Researcher: How does a small helical protein grip a surface where greasy side chains lie among lysines and glutamates? The target is Peroxiredoxin-2B, and the binder must cover its nonpolar patches without stranding the charges.

The target sequence: MAPIAVGDVVPDGTISFFDENDQLQTASVHSLAAGKKVILFGVPGAFTPTCSMKHVPGFIEKAEELKSKGVDEIICFSVNDPFVMKAWGKTYPENKHVKFVADGSGEYTHLLGLELDLKDKGLGVRSRRFALLLDDLKVTVANVESGGEFTVSSADDILKAL

The starting minibinder: GEREDQREFMEKNEGNLRAMYNGWSEEEKDEAFGEMDEEEREDNKEFAREWLRERGEEDVSEEEFREVTVLAIMAYYMAKAARANQ

Predicted starting complex, target first:
Amino acid sequence: MAPIAVGDVVPDGTISFFDENDQLQTASVHSLAAGKKVILFGVPGAFTPTCSMKHVPGFIEKAEELKSKGVDEIICFSVNDPFVMKAWGKTYPENKHVKFVADGSGEYTHLLGLELDLKDKGLGVRSRRFALLLDDLKVTVANVESGGEFTVSSADDILKAL
Amino acid sequence: GEREDQREFMEKNEGNLRAMYNGWSEEEKDEAFGEMDEEEREDNKEFAREWLRERGEEDVSEEEFREVTVLAIMAYYMAKAARANQ
Repeated sequence: MAPIAVGDVVPDGTISFFDENDQLQTASVHSLAAGKKVILFGVPGAFTPTCSMKHVPGFIEKAEELKSKGVDEIICFSVNDPFVMKAWGKTYPENKHVKFVADGSGEYTHLLGLELDLKDKGLGVRSRRFALLLDDLKVTVANVESGGEFTVSSADDILKAL
Repeated sequence: GEREDQREFMEKNEGNLRAMYNGWSEEEKDEAFGEMDEEEREDNKEFAREWLRERGEEDVSEEEFREVTVLAIMAYYMAKAARANQ
């Protein structure tokens, strides 16, 4: 798959998560994001150092500023199952705004064209690090890393486009 | 300010931070330590020395000192994020 790019309408697919009532949900990406301004940011893996130390805390820190500029939803995405994403999200007790969603099969990551092969690290096929800004499903910002690096995909980088 | 928020977060969440760190491979622990720039490293080494001294643990291994330094930077960024949500 070609990598998702500015101007694309994101493909539809399903992701999973535990909702605010601790109930497992599966949802269409189109249903979640249609008619909304959404940040979808992805990490190679829950609980891993850069993801946990910098990427997620950065979006949590800037969440209210992002929302004040019209962002409706801020979603952390990873090729992990929803139980792992729930447990990882709980390590951020003051988080109010970042939702943690799971692409457990890696299917949606494949559709985005953002697969990262980490089999030699024992992680399987994961996603590259990225941050997308969607406006009614259309990609307006696509800050995509070549792999697991953290150089262009921060909350501050998204803020520059708003 | 930020140092007080970092300390408070560390006090409340040390167990969770340590569990995450201890779940990392040695390569991942090295990556975490290497994520700090020079100023961050020196600031958080100082935090770690103070943290350990206050707890009577002045003769820790280099490995434990590195661990506490990484917990400190985790607490720093997480506390900063938490303050923004108040």

Modeller: The structures and the effect of each replacement are computed, not measured. Replaced residues always belong to the binder, and the partners they touch belong to the target.

Researcher: Take p.Trp24Val+p.Glu28Ser+p.Glu35Asp+p.Tyr77Leu. What do the original residues do?

Modeller: Trp24, in a loop, hydrogen-bonds to the target's Phe47 backbone and lies against Thr48, Pro49 and Met53. Glu28 touches Pro49, Glu35 bonds to Thr50 and Lys54, and Tyr77 rests on Lys54. The candidate ranks far lower, with no reliable pose. All four side chains shrink, probably giving up too much contact, so the starting sequence remains the working design.

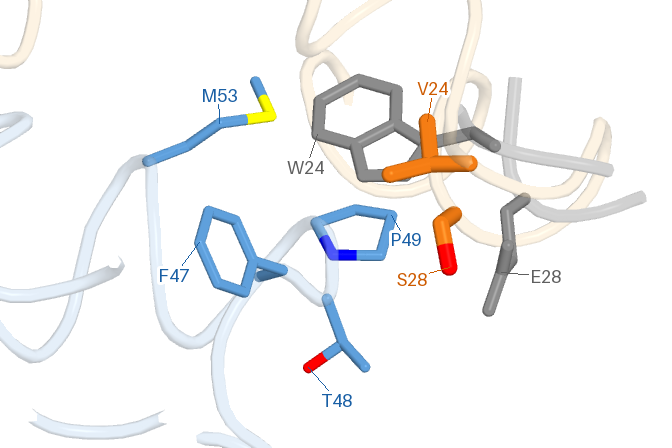
p.Trp24Val+p.Glu28Ser laid onto the earlier pose near Phe47, Thr48, Pro49 and Met53, with old side chains gray, new ones orange and target residues blue. The close-ups each come from a single predicted structure, whose polar contacts are dashed; a bond that most other predictions lack is treated as absent in the text.

Researcher: What about p.Phe9His+p.Glu40Arg+p.Met78Asn+p.Ala84Leu?

Modeller: Phe9 in helix 1 meets the target's Pro93, and Glu40 in helix 3 grazes Lys54. In helix 4, Met78 touches Tyr92 and Ala84 touches Glu61. The predicted loss is large, and no arrangement is convincing. Making two nonpolar contacts polar may contribute.

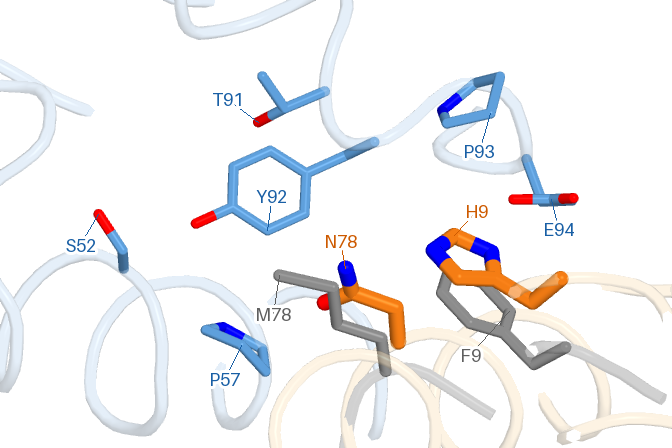
p.Met78Asn+p.Phe9His near target Tyr92, Pro93 and Glu94.

Researcher: And p.Met20Phe+p.Glu28Val?

Modeller: Met20 in helix 1 sits against the target's Phe47 and Thr91, and Glu28 in helix 2 against Pro49. This pair is far less likely to bind, by the model. Without a dependable complex, I cannot say which replacement is responsible.

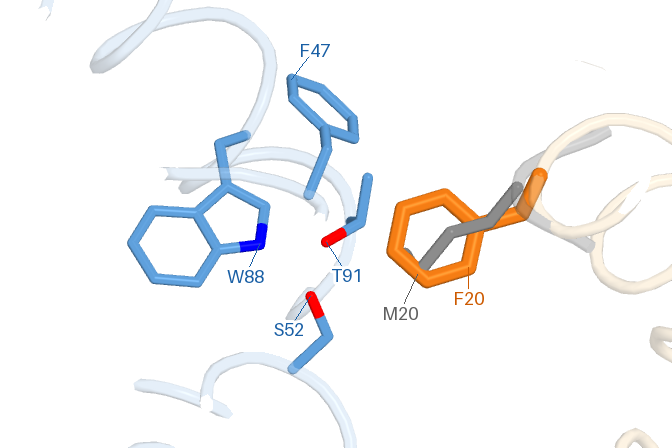
p.Met20Phe beside target Phe47, Ser52, Trp88 and Thr91.

Researcher: How does p.Met74Arg+p.Met78Gln fare?

Modeller: These helix 4 methionines cover the target's Met53 and Tyr92, respectively. Replacing them is predicted to impair binding severely, and the pose becomes uncertain. Charged and polar groups probably make poor substitutes against such nonpolar partners.

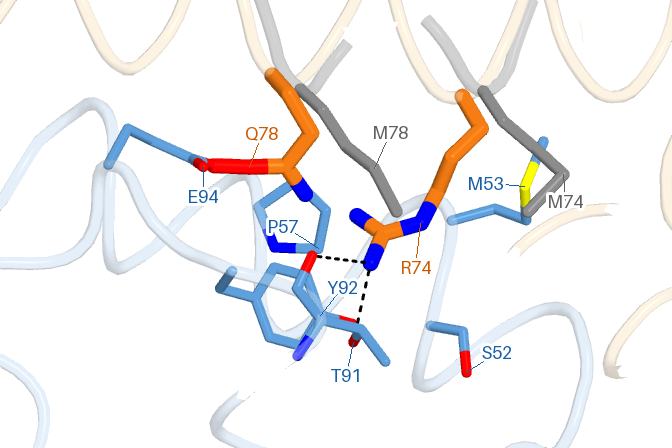
p.Met78Gln+p.Met74Arg near target Met53, Thr91 and Tyr92.

Researcher: Consider p.Trp24Phe+p.Gly34Ala+p.Arg41Leu+p.Tyr76Phe.

Modeller: Only Trp24 holds the target steadily, along Phe47 to Pro49 and at Met53. The candidate ranks much lower and has no credible placement. Phenylalanine lacks the ring NH that bonds to the Phe47 backbone, a plausible cause, though the other replacements could disturb the binder's fold.

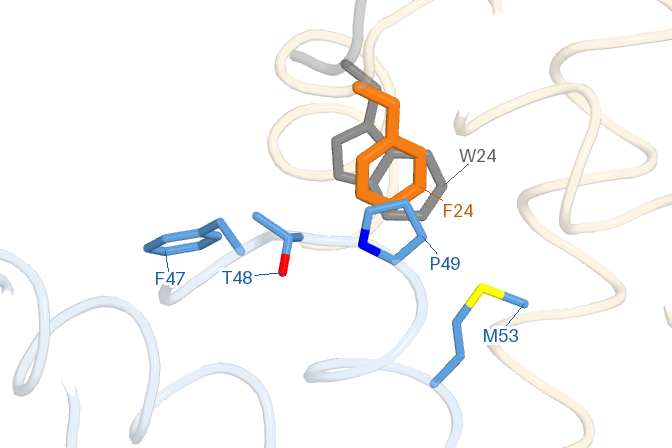
p.Trp24Phe beside target Phe47, Thr48, Pro49 and Met53.

Researcher: What happens with p.Glu28Trp+p.Lys80Arg?

Modeller: Glu28 touches the target's Pro49, and Lys80 in helix 4 lies against Glu61. Together the replacements give a predicted gain and enter the working design. Trp28 spreads across Thr48, Pro49 and Leu123, while Arg80 adds a salt bridge to Glu61. Binder Glu40 also gains one with Lys54. A broad ring plausibly suits that nonpolar patch better than a carboxylate, but either replacement could supply the benefit.

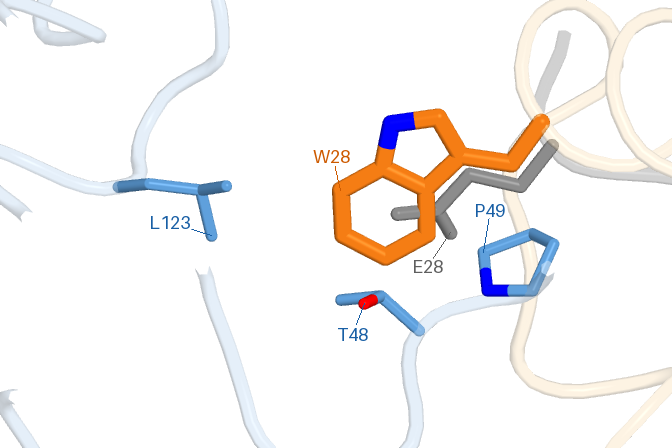
p.Glu28Trp beside target Thr48, Pro49 and Leu123.

Researcher: From there, p.Glu35Asp+p.Gln86Asn?

Modeller: Glu35, in the loop after helix 2, bonds through its backbone to the target's Lys54. The terminal Gln86 only brushes Lys96. Shortening both ranks lower, so neither is kept. Asp35 retains the backbone bond and adds a hydrogen bond to Thr50, and Asn86 still skims Lys96, so the contacts do not explain the loss.

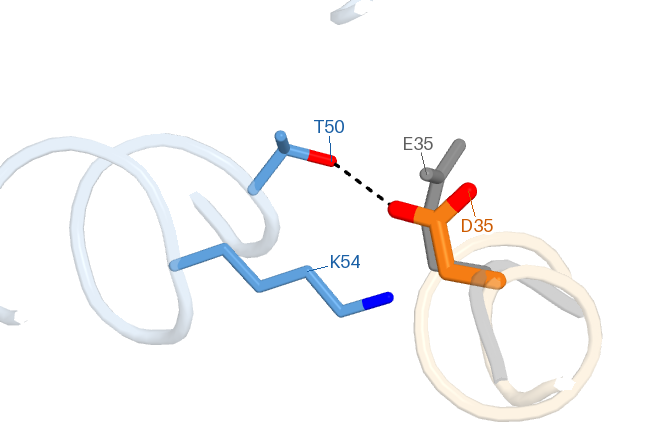
p.Glu35Asp beside target Thr50 and Lys54.

Researcher: Take p.Met20Tyr+p.Trp28Met+p.Glu40Asn+p.Arg80Tyr.

Modeller: Met20 meets the target's Phe47 and Thr91, and Trp28 covers Thr48, Pro49 and Leu123. Glu40 and Arg80 pair with Lys54 and Glu61. The model finds this candidate much less likely to bind and cannot place it reliably. Removing the broad ring and both salt bridges at once may be too costly.

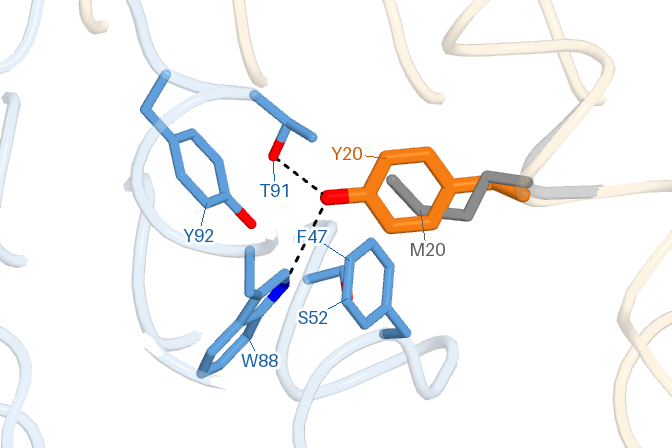
p.Met20Tyr near target Phe47, Ser52, Trp88, Thr91 and Tyr92.

Researcher: What about p.Met20Phe+p.Glu40Lys?

Modeller: Again, Met20 touches Phe47 and Thr91, and Glu40 pairs with Lys54. The ranking is essentially unchanged, and the working design stands. Phe20 additionally reaches the target's Ser52 and Trp88, and binder Ile73 and Tyr77 settle against Met53, while Lys40 makes no lasting contact. Extra packing may offset the lost salt bridge. Phe20 can evidently fit here, which casts suspicion on its earlier companion, Val28.

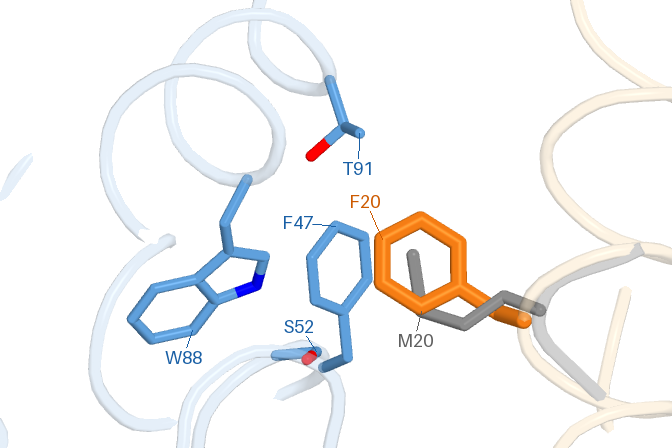
p.Met20Phe among target Phe47, Ser52, Trp88 and Thr91.

Researcher: And p.Trp24Phe+p.Trp28Glu+p.Tyr77Phe+p.Ala81Val?

Modeller: The two tryptophans cover the target's Phe47 to Pro49 stretch. In helix 4, Tyr77 touches Lys54 and Pro57, and Ala81 nestles among Pro57, Ile60 and Glu61. A large loss is predicted, with no trustworthy pose. Losing both tryptophans could account for it, as could crowding by the branched valine.

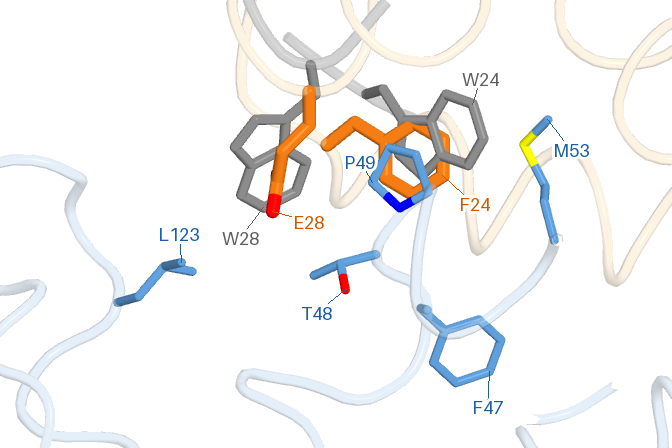
p.Trp24Phe+p.Trp28Glu near target Phe47, Thr48, Pro49, Met53 and Leu123.

Researcher: How does p.Trp24Met+p.Met36Asp+p.Ala81Phe+p.Ala84Tyr compare?

Modeller: Trp24 bonds to the target's Phe47, and loop residue Met36 grazes Lys54. Ala81 touches Pro57, Ile60 and Glu61, the last shared with Ala84. This ranks far below the working design and finds no settled position. The tryptophan's bond is removed, and two rings may not fit where methyl groups sat.

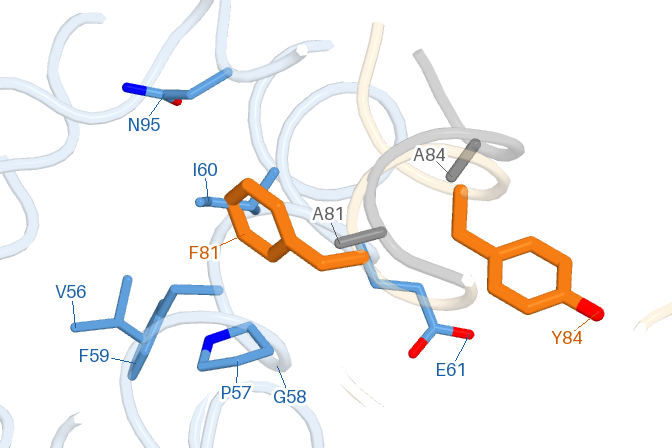
p.Ala81Phe+p.Ala84Tyr laid onto the earlier pose near target Pro57, Ile60 and Glu61.

Researcher: And just p.Met36Asp+p.Ala81Phe?

Modeller: Met36 has only that faint contact with Lys54, whereas Ala81 sits directly on the target helix. The pair is predicted to impair binding greatly, again leaving no clear pose, even with Trp24 intact. Crowding at position 81 seems the likelier cause, though Asp36 could upset the binder's loop.

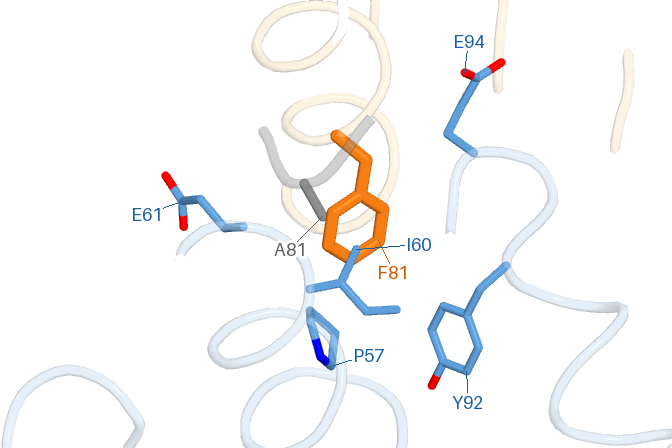
p.Ala81Phe near target Pro57, Ile60, Glu61, Tyr92 and Glu94.

Researcher: Consider p.Ala84Glu+p.Asn85His.

Modeller: At the end of helix 4, Ala84 touches the target's Glu61, and Asn85 hydrogen-bonds to Lys96 and the Ile60 backbone. Binding becomes far less likely, by the model, and the placement is unreliable. Glu84 may repel Glu61, and histidine may not reproduce the asparagine's bonding geometry.

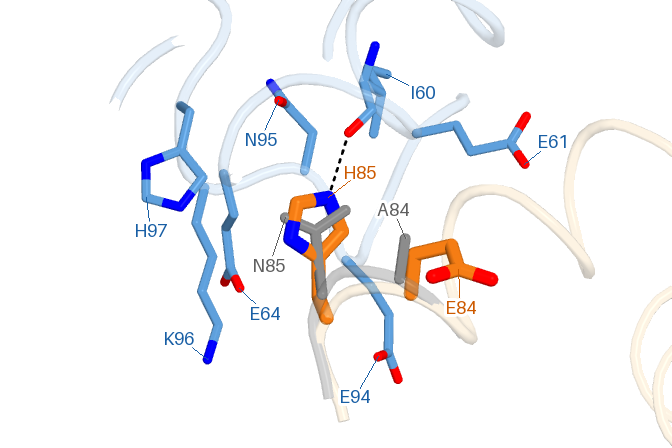
p.Asn85His+p.Ala84Glu near target Ile60, Glu61, Glu64 and Lys96.

Researcher: What about p.Asn16Gln+p.Glu40Lys?

Modeller: Asn16 in helix 1 has no stable partner, and Glu40 pairs with the target's Lys54. This candidate ranks higher and becomes the working design. Gln16 rests on Thr91 and hydrogen-bonds to its backbone, presumably thanks to its extra methylene. Lys40 gives up the salt bridge. Binder Ile73 and Tyr77 gain contact with Met53, while Ala32 leaves Pro49. The new bond is an attractive explanation, but neither replacement appears alone.

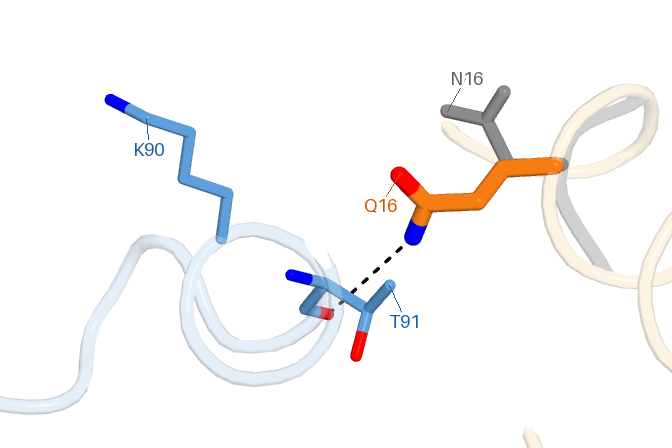
p.Asn16Gln beside target Lys90 and Thr91.

Researcher: From there, p.Met20Phe+p.Glu31Gln+p.Tyr77Phe+p.Gln86Arg?

Modeller: Met20 touches the target's Phe47 and Thr91, while Glu31 in helix 2 now lacks a steady partner. Tyr77 lies on Met53, Lys54 and Pro57, and Gln86 skims Glu94 and Lys96. The set is predicted to improve binding, and all four join the working design. Phe20 reaches Ser52 and Trp88 as well, and Gln31 hydrogen-bonds to Thr50. Phe77 keeps Met53 and Lys54, and Arg86 stays peripheral. Aromatic packing and the added bond may both help, but their shares cannot be separated.

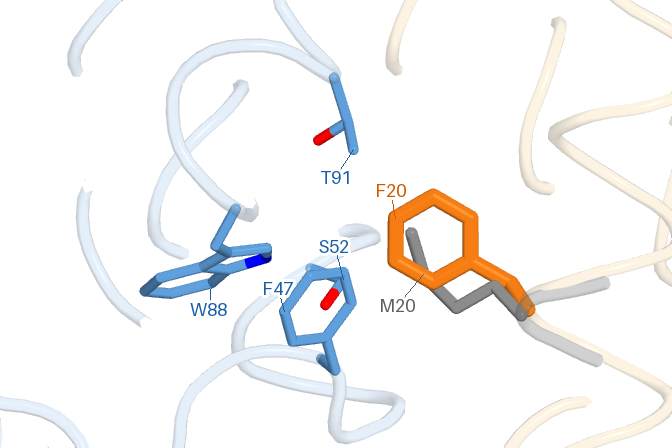
p.Met20Phe with target Phe47, Ser52, Trp88 and Thr91.

Researcher: How does p.Met74Arg+p.Ala82Gly fare?

Modeller: In helix 4, Met74 covers the target's Met53 and Ala82 touches Glu94. The predicted loss is large. Arg74 hydrogen-bonds to Thr91 and the Ser52 backbone but gives up Met53, and Gly82 hardly reaches Glu94. Binder Gln16 also loses its bond to Thr91. New polar bonds apparently cannot repay the lost packing, and glycine may loosen the helix.

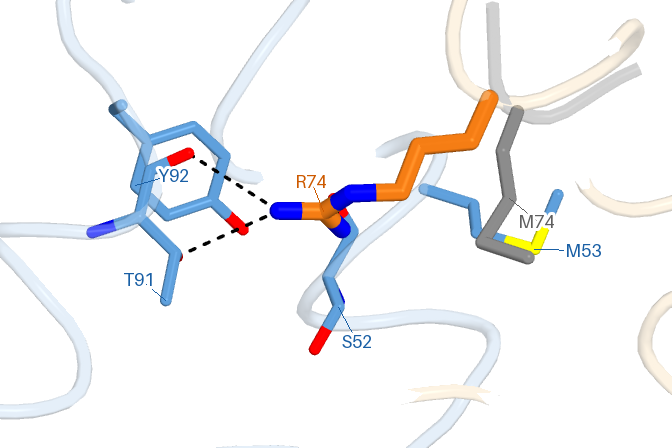
p.Met74Arg near target Ser52, Met53, Thr91 and Tyr92.

Researcher: And p.Gln16Leu+p.Trp24Arg?

Modeller: Gln16 and Trp24 bond to the target backbone at Thr91 and Phe47, respectively. Replacing them ranks far lower, with no dependable complex. Leucine's side chain cannot hydrogen-bond, and arginine probably cannot match the tryptophan's flat cover over Pro49 and Met53.

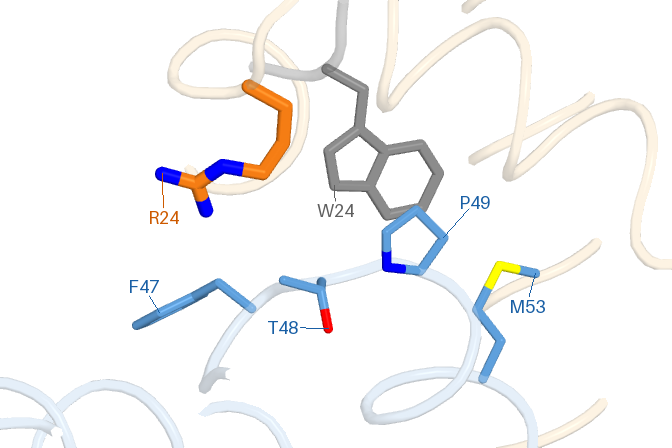
p.Trp24Arg beside target Phe47, Thr48, Pro49 and Met53.

Researcher: Take p.Glu27Asp+p.Ala81Pro+p.Ala84Asp+p.Arg86Gln.

Modeller: Glu27 in helix 2 forms a salt bridge with the target's Lys121. Ala81 meets Pro57, Ile60 and Glu61, Ala84 meets Glu61, and Arg86 brushes Glu94 and Lys96. The candidate is much less likely to bind, by the model, and its pose is unresolved. Proline may distort helix 4, and Asp84 would put like charges together at Glu61.

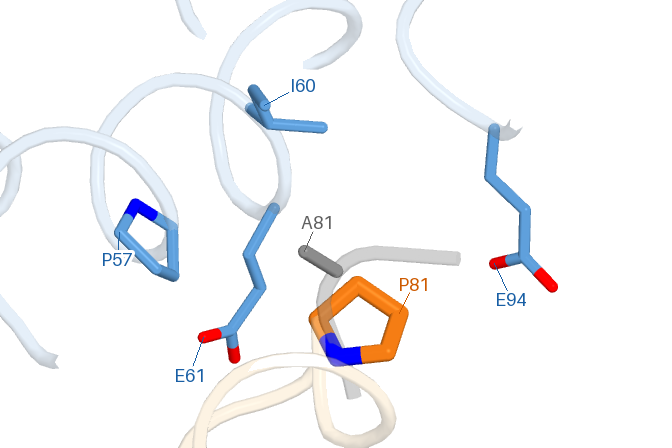
p.Ala81Pro near target Pro57, Ile60, Glu61 and Glu94.

Researcher: Which design comes out best overall?

Modeller: The one carrying p.Asn16Gln+p.Met20Phe+p.Glu28Trp+p.Glu31Gln+p.Glu40Lys+p.Tyr77Phe+p.Lys80Arg+p.Gln86Arg. It ranks far above the start and has a confidently predicted interface.

Its sequence: GEREDQREFMEKNEGQLRAFYNGWSEEWKDQAFGEMDEEKREDNKEFAREWLRERGEEDVSEEEFREVTVLAIMAYFMARAARANR

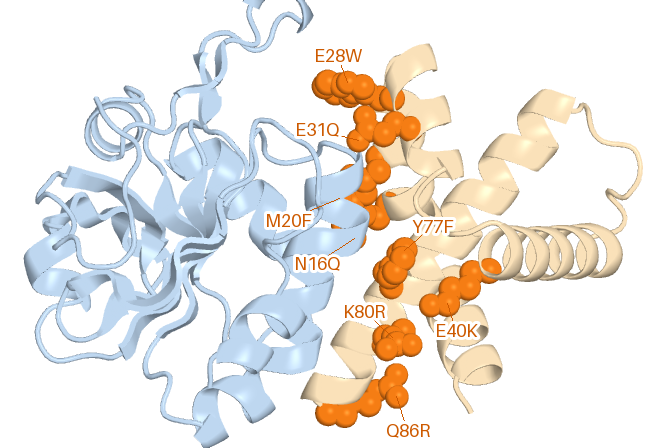
The whole final complex, with the target pale blue, the binder pale orange and side chains that differ from the start as orange spheres.

Researcher: So what does this target want from a binder?

Modeller: The predictions favor aromatics at binder positions 20, 24 and 28: phenylalanine against the target's Phe47 and Trp88, and tryptophans around Pro49. They favor nonpolar Ile73, Met74, Phe77 and Met78 over the target's Met53 and Tyr92, with small alanines at 81, 82 and 84 where helix 4 comes close.

Around that core, the favored design places binder Gln16, Gln31 and Asn85 to hydrogen-bond with Thr91, Thr50 and Ile60. Binder Glu27, Glu35 and Arg80 complement the target's Lys121, Lys54 and Glu61.

The predictions argue against replacing Trp24, putting polar groups at 74 or 78, adding bulk or proline at 81, or placing an acid at 84. Every candidate combines several replacements, so each of these preferences remains an inference.